Mutating a minibinder against ribosome-binding factor RbfA

The target is the 30S ribosome-binding factor RbfA from an unclassified Mycoplasma.

Target sequence: MRIKMPLSVNHKRKESLYFQALARILHEQTKGPLLRKITLTGAKLSGDASHLELHYTTLSQKIKTEQALQKAVPFLRSRLAREVNPRLVPQLVFKFDTSLERGIKIDAILENLRKK

Starting binder sequence: SELRRILKEAYKTVKEDSGGKDLPAKIDGNSFTIEGFTIKLEMKNGVIGIKFPDSGIEMFASSPESALEILQKIIRRIVRRLQ

In silico complex, binder last:
Amino acid sequence: MRIKMPLSVNHKRKESLYFQALARILHEQTKGPLLRKITLTGAKLSGDASHLELHYTTLSQKIKTEQALQKAVPFLRSRLAREVNPRLVPQLVFKFDTSLERGIKIDAILENLRKK
Amino acid sequence: SELRRILKEAYKTVKEDSGGKDLPAKIDGNSFTIEGFTIKLEMKNGVIGIKFPDSGIEMFASSPESALEILQKIIRRIVRRLQ
């Protein structure tokens, strides 16, 4: 039997905890020059917490940065497990943030201000 | 502070890109506001956090150079939409 649960305050808190932990791990615990040039622009934790989608942009080449991130995933998961000690360590999926690059994310923020 | 310096540098670059016009913008502490849109910088566990308090969006830059570049992109887009 599957139990469907709505996203909760605890889920959003866990998502933020993972986001901040990965930001810290990338900043302090990686030595690759490509990984030092990224900005994490968002995170999305799946409903069952099995996958953590991380959005990013970079000062450097998109393809090389993506390859460096993919190679780093096992290391990043290991450090995430140590820092957060979660019951389930999520799979990490890195996606380049096209909405920020195209200005769509910024436009959405400006639209919210106009509704005030 | 380093965060305030980053904000000032990002604003200066965008102002120059806009022909040197003064923008209706204010820098107060580590916050930058233009036409009611606010960006706040904070140092969080050694990482530069970029926050948008009105929307709750948060980003984390791995270096001052990355923070500067993303701020410039954001401010430039805002200025363009306000014109």
């Amino acid at each position: 039997m599957r139990i469907k649960m709505p996203l909760s305050v605890n889920h959003k808190r866990k998502e933020s905890l993972y986001f901040q932990a990965l930001a810290r791990i990338l900043h302090e615990q990686t030595k690759g020059p490509l990984l030092r040039k990224i900005t994490l622009t968002g995170a999305k934790l799946s409903g069952d917490a099995s996958h953590l989608e991380l959005h990013y942009t970079t000062l450097s080449q998109k393809i090389k940065t993506e390859q460096a991130l993919q190679k780093a995933v096992p290391f990043l998961r290991s450090r995430l497990a140590r820092e957060v000690n979660p019951r389930l360590v999520p799979q990490l999926v890195f996606k380049f943030d096209t909405s920020l690059e195209r200005g769509i994310k910024i436009d959405a923020i400006l639209e919210n201000l106009r509704k005030k | 502070s380093e965060l305030r310096r980053i904000l000032k540098e990002a604003y200066k670059t965008v102002k120059e890109d806009s022909g040197g016009k003064d923008l209706p913008a204010k820098i107060d502490g580590n916050s930058f506001t233009i036409e009611g849109f606010t960006i706040k910088l904070e140092m969080k566990n050694g990482v530069i956090g970029i926050k948008f308090p009105d929307s709750g969006i948060e980003m984390f830059a791995s270096s001052p150079e990355s923070a500067l570049e993303i701020l410039q992109k954001i401010i430039r887009r805002i200025v363009r939409r306000l014109q």

All structures and effects described here are predictions from a model, and none has been checked by experiment.

The binder's I78, in its second helix, rests against target L110. What does I78F do? Predicted binding is unchanged, and the mutation is set aside. The ring reaches target I106 as well as L110, but binder F37 loses touch with L110, so the gain and loss may cancel.

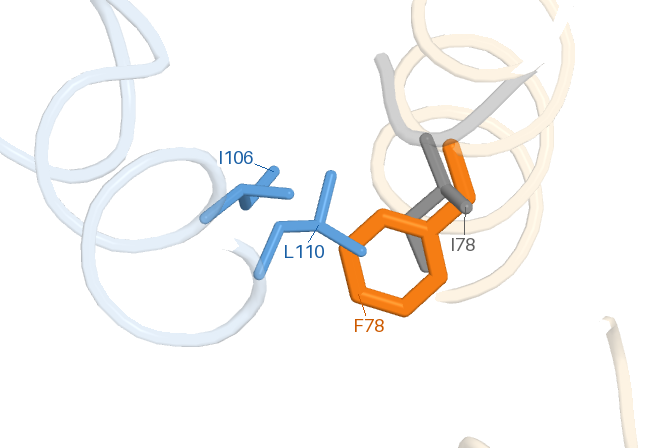
I78F beside target I106 and L110, with the old side chain gray, the new one orange and target residues blue. In every panel, a dashed line is a polar contact in that particular model; the description keeps to bonds found in a majority of the models.

Binder loop residue L23 has no lasting target contact, while S66, in the second helix, hydrogen bonds to the backbone of target K37. How do L23V and S66A fare together? The calculation favors the pair, which becomes the best design so far. V23 stays off the interface, A66 nestles against K37, and binder S62 gains packing with target I38. A closer fit around alanine is plausible, but neither mutation can be credited alone.

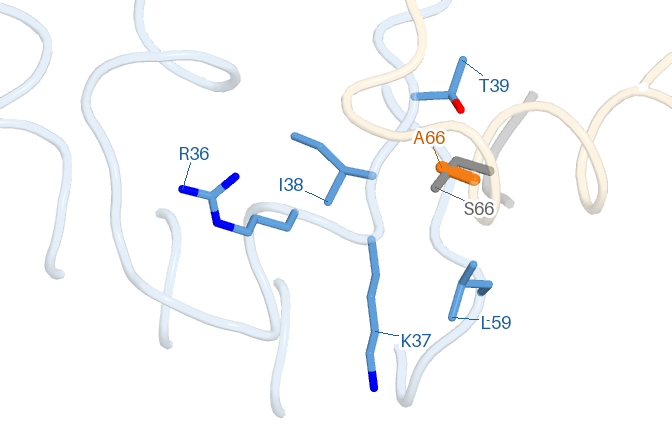
S66A with target R36, K37, I38, T39 and L59.

With binder A66 against target K37, and I74 farther along the helix against target I106, what follows from A66W plus I74M? The pair is strongly disfavored by the calculation and is dropped. No reliable bound arrangement emerges. Tryptophan may be too bulky for the site, though this step cannot separate its effect from methionine's.

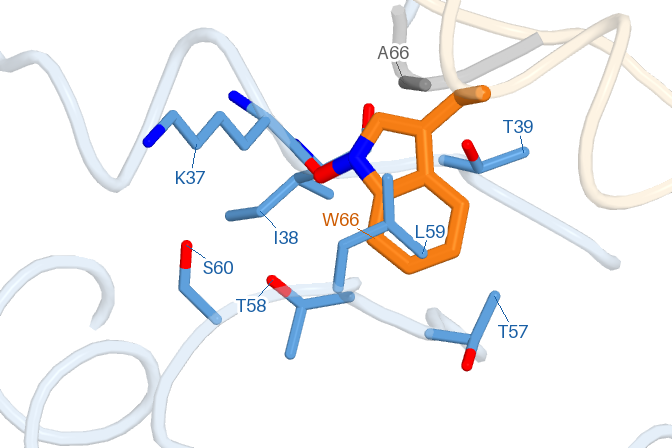
A66W near target K37, T39 and L59.

In the same helix, binder I70 lies against target T39 and L100. What is the effect of I70T? Predicted binding is improved, and this is now the best design so far. T70 gives up L100 but hydrogen bonds to T39 while still packing against it. The backbone of binder A66 also bonds to T39, and binder K73 engages target T57 and E101. A small hydroxyl-bearing side chain probably suits this polar stretch of target strand better than a hydrocarbon does.

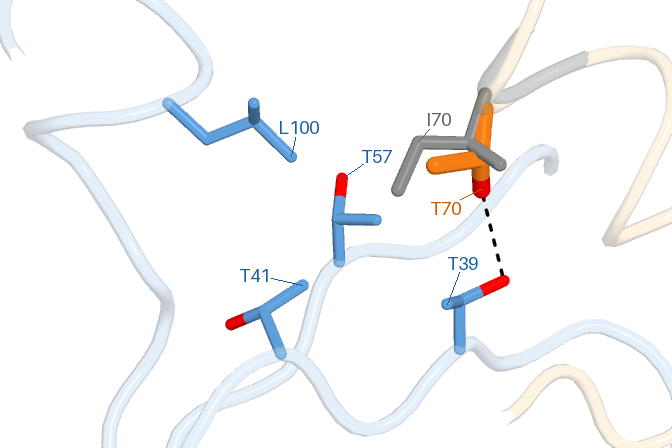
I70T with target T39, T41, T57 and L100.

Binder loop residue S62 hydrogen bonds to the backbones of target L35 and I38, packs against R36 and I38, and uses its own backbone to bond with H27 and I38. How does S62D perform? It is predicted to diminish binding sharply, so serine stays. The model cannot place the variant with confidence. Aspartate likely puts a negative charge among backbone carbonyls, to which it cannot donate hydrogen bonds.

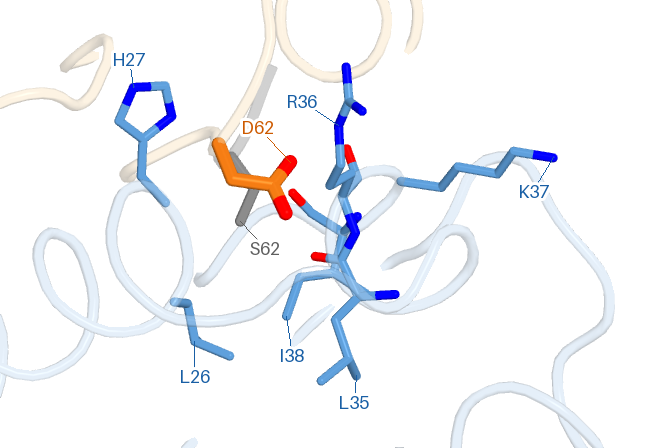
S62D, overlaid on the earlier design's pose, with target H27, L35, R36 and I38.

Binder A66 now both touches target K37 and bonds to T39 through its backbone. What happens with A66L? The predicted effect is strongly negative, and alanine is retained. No dependable complex is found. Because this mutation comes alone, it suggests that position 66 has little room for anything beyond serine or alanine.

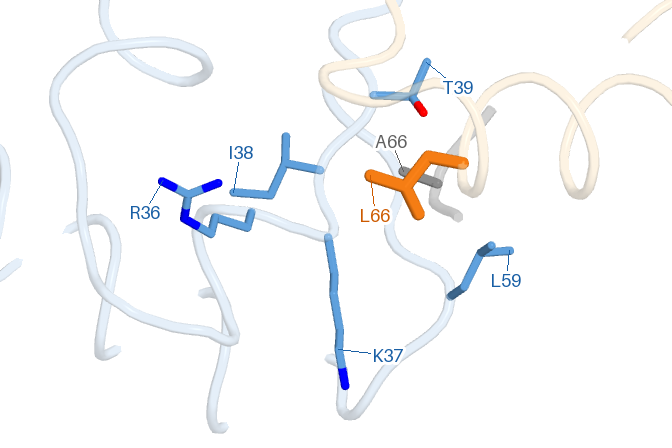
A66L with target K37, I38, T39 and L59.

Next door, binder A67 only grazes target T39. What does the calculation make of A67E? It heavily disfavors the mutation, which is discarded. The binder has no well-defined placement. So faint an original contact explains little, but a longer, charged side chain may be hard to bury here.

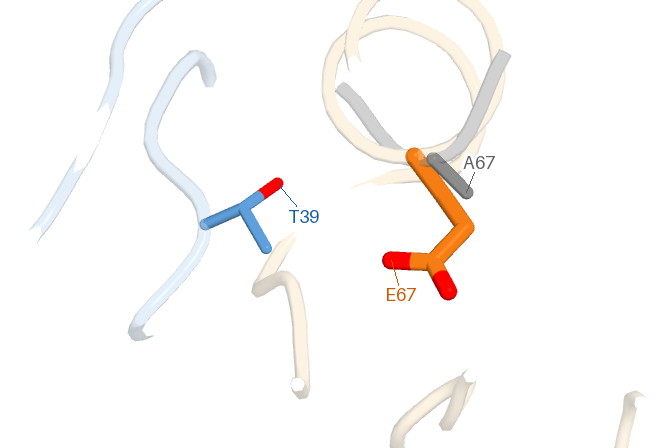
A67E, overlaid on the earlier design's pose, beside target T39.

Binder I74 leans on I106 in a target helix. How does I74F compare? Predicted binding is reduced, so isoleucine remains. The ring touches target L100, I106 and I109, and binder I78 gains packing with L110. However, binder F52 loses target I109 and binder V47 loses target H27. The extra bulk seems to come at its neighbors' expense.

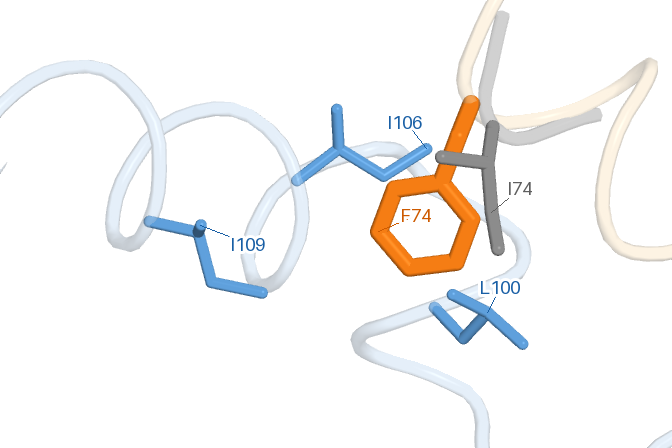
I74F with target L100, I106 and I109.

Binder R77, also in the second helix, lies along target G103 and I106 and forms a salt bridge with D107. What does R77K bring? Predicted binding holds about level, and arginine is kept. Lysine preserves the packing and trades the salt bridge for contact with target E101, including a hydrogen bond to its backbone. The two arrangements appear interchangeable.

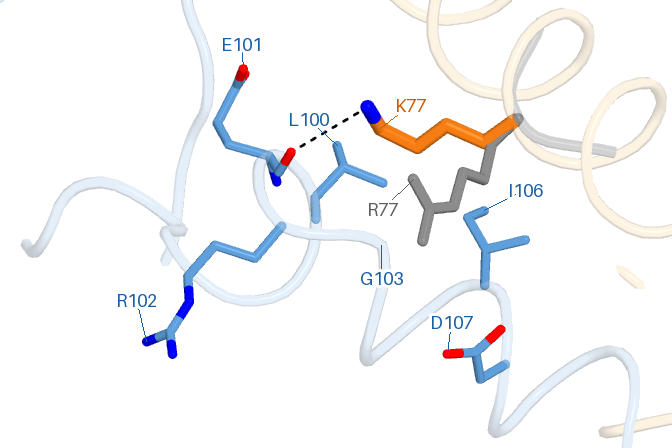
R77K with target E101, G103, I106 and D107.

What about R77Q, which removes the charge that binder R77 presents to target D107? The calculation again shows no real preference, and the best design so far stands. Glutamine touches target I106 and hydrogen bonds to the backbone of L100, suggesting that this salt bridge is dispensable.

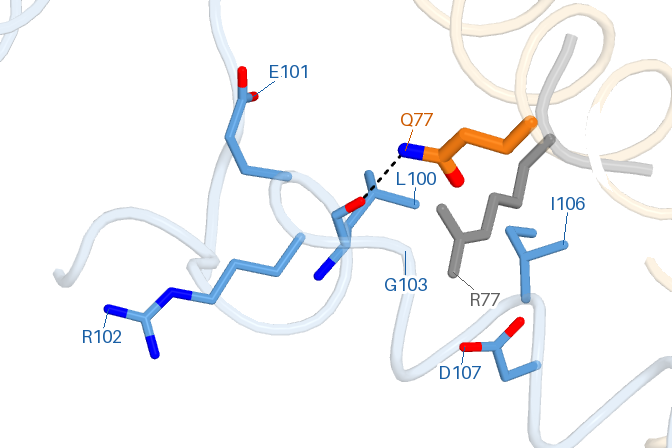
R77Q with target L100, G103, I106 and D107.

Binder loop residue S63 hydrogen bonds to the backbone of target R36, and A66 meets target K37 and T39. What results from S63W with A66K? Predicted binding falls steeply, and neither is adopted. No trustworthy pose is obtained. Lysine could crowd position 66 and repel K37, but the tryptophan may contribute too.

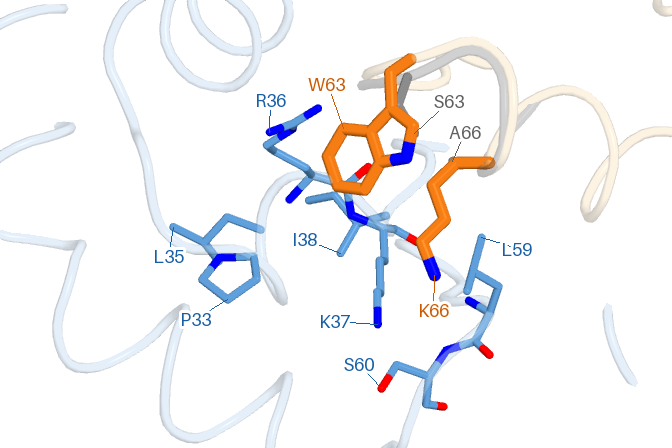
S63W and A66K, overlaid on the earlier design's pose, near target R36, K37 and L59.

Binder S62 still makes its hydrogen bonds to target H27, L35 and I38. What comes of S62Q? It is predicted to boost binding and gives a new best design so far. Q62 keeps the bonds made by its backbone, while its side chain now bonds to the backbones of target A23 and H27. It packs against L26, H27, R36 and I38, although binder V47 loses target R24. Like serine and unlike aspartate, glutamine is a neutral hydrogen bond donor, and its length probably fills the site better.

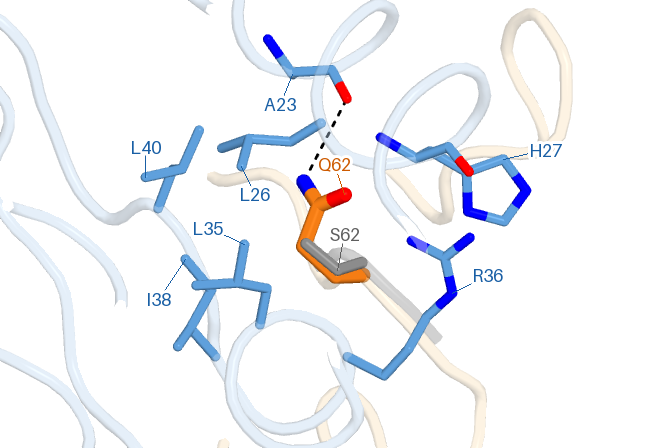
S62Q with target A23, L26, H27, R36 and I38.

From the second helix, binder K73 hydrogen bonds to target T57 and both packs and forms a salt bridge with E101. How does K73L fare? Predicted binding is greatly reduced, and lysine stays. Leucine merely brushes target I106. It can replace neither polar interaction, which likely accounts for the drop.

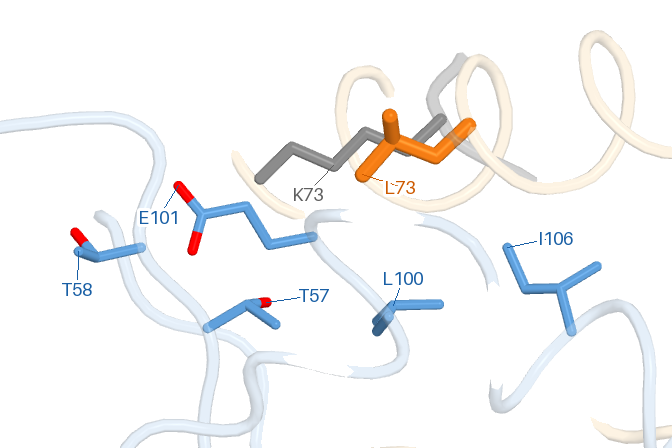
K73L with target T57, E101 and I106.

What does S63A do, given the hydrogen bond from binder S63 to the backbone of target R36? The predicted effect is neutral, and the mutation is not carried forward. Alanine hardly reaches R36, so that bond apparently adds little.

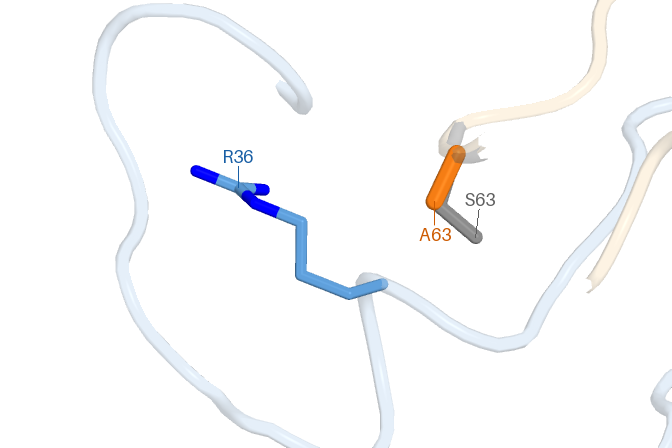
S63A beside target R36.

Binder E65, early in the second helix, skims target L59, while R77 contacts target G103, I106 and D107. What is the result of E65D with R77H? Predicted binding barely moves, and both are left out. D65 remains marginal. H77 keeps the packing and hydrogen bonds to D107 and the G103 backbone, while binder R81 loses a salt bridge to target E111. Position 77 again looks tolerant of polar replacements.

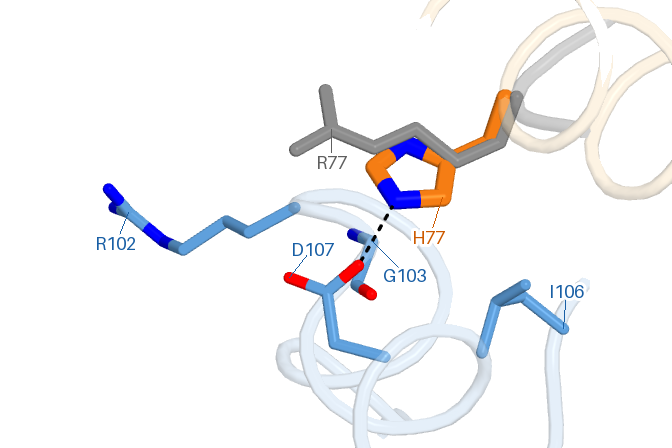
R77H with target G103, I106 and D107.

Binder D54 sits in a loop against target L113. What follows from the charge reversal D54K? The calculation rates it about equal, so aspartate is kept. Lysine also rests on L113, a contact that presumably does not depend on charge. The bridge between binder R81 and target E111 is again absent.

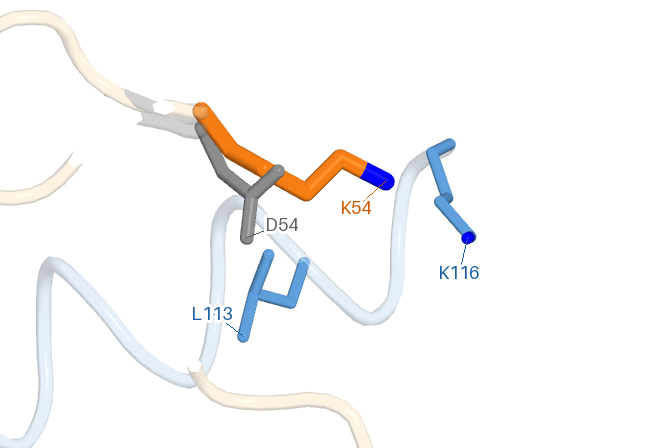
D54K with target L113 and K116.

Binder K26, in the first strand, makes no persistent target contact. Does K26R matter? Predicted binding is unchanged, and lysine remains. Arginine finds no partner on the target either, as expected so far from the interface.

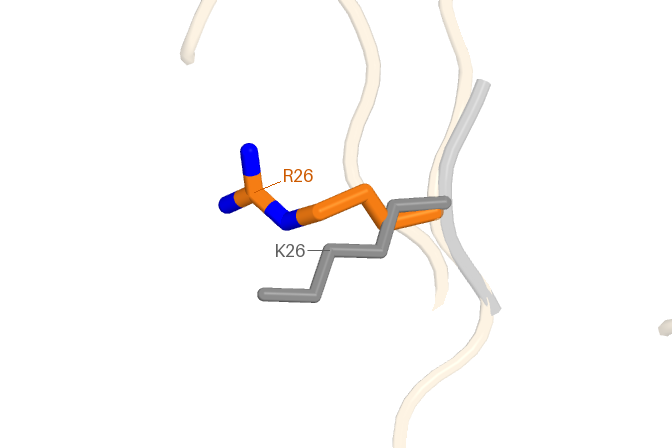
K26R, with no target residue near enough to be drawn.

Binder loop residue E35 also lacks a stable target contact. How does E35R affect the design? The calculation neither favors nor disfavors it, and it is passed over. R35 gains no lasting contact, and binder R81 loses its bridge to target E111 at no evident cost.

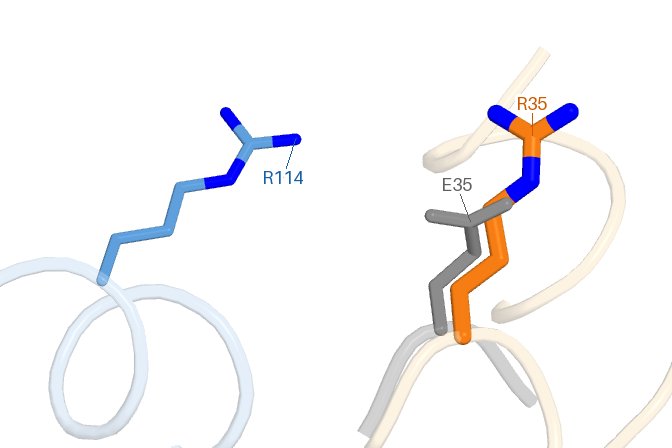
E35R near target R114.

Late in the second helix, binder R81 packs against target D107 and L110 and forms salt bridges with D107 and E111. What does R81N do? Predicted binding stays much the same, so arginine is retained. Asparagine hydrogen bonds to D107 and still touches L110, which seems to be enough.

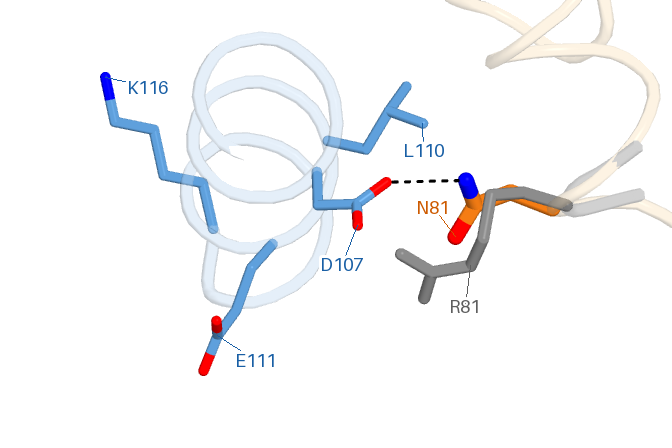
R81N with target D107, L110 and E111.

The best design overall carries L23V, S62Q, S66A and I70T. Its interface is confidently modelled, and its predicted binding is greatly improved over the start.

Final binder sequence: SELRRILKEAYKTVKEDSGGKDVPAKIDGNSFTIEGFTIKLEMKNGVIGIKFPDSGIEMFAQSPEAALETLQKIIRRIVRRLQ

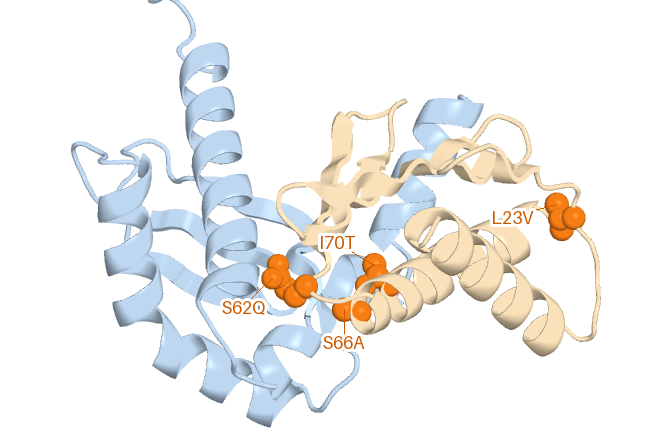
The final complex, with the target pale blue, the binder pale orange and side chains that differ from the start as orange spheres.

What does this target want from a binder? The predictions favor a close, partly polar fit along target residues R36 to L40. Binder F60 and Q62 pair backbone to backbone with target L40 and I38. Position 62 does best with glutamine, a neutral donor that reaches the target helix at A23 and H27. Small residues suit 66 and 67, threonine at 70 complements target T39, and lysine at 73 serves target T57 and E101.

Binder F37, F52, I57, I74 and I78 cover the hydrophobic patch of target I106, I109 and L110, while V47 and F60 meet the helix bearing target A23. Of these, only 74 and 78 are varied, and phenylalanine brings no predicted gain at either. Binder positions 54, 63, 77 and 81 are more forgiving, and the salt bridges to target D107 and E111 appear individually optional. The calculations argue against bulk at 66, an aromatic ring at 74, aspartate at 62, glutamate at 67 and a hydrophobic replacement for K73.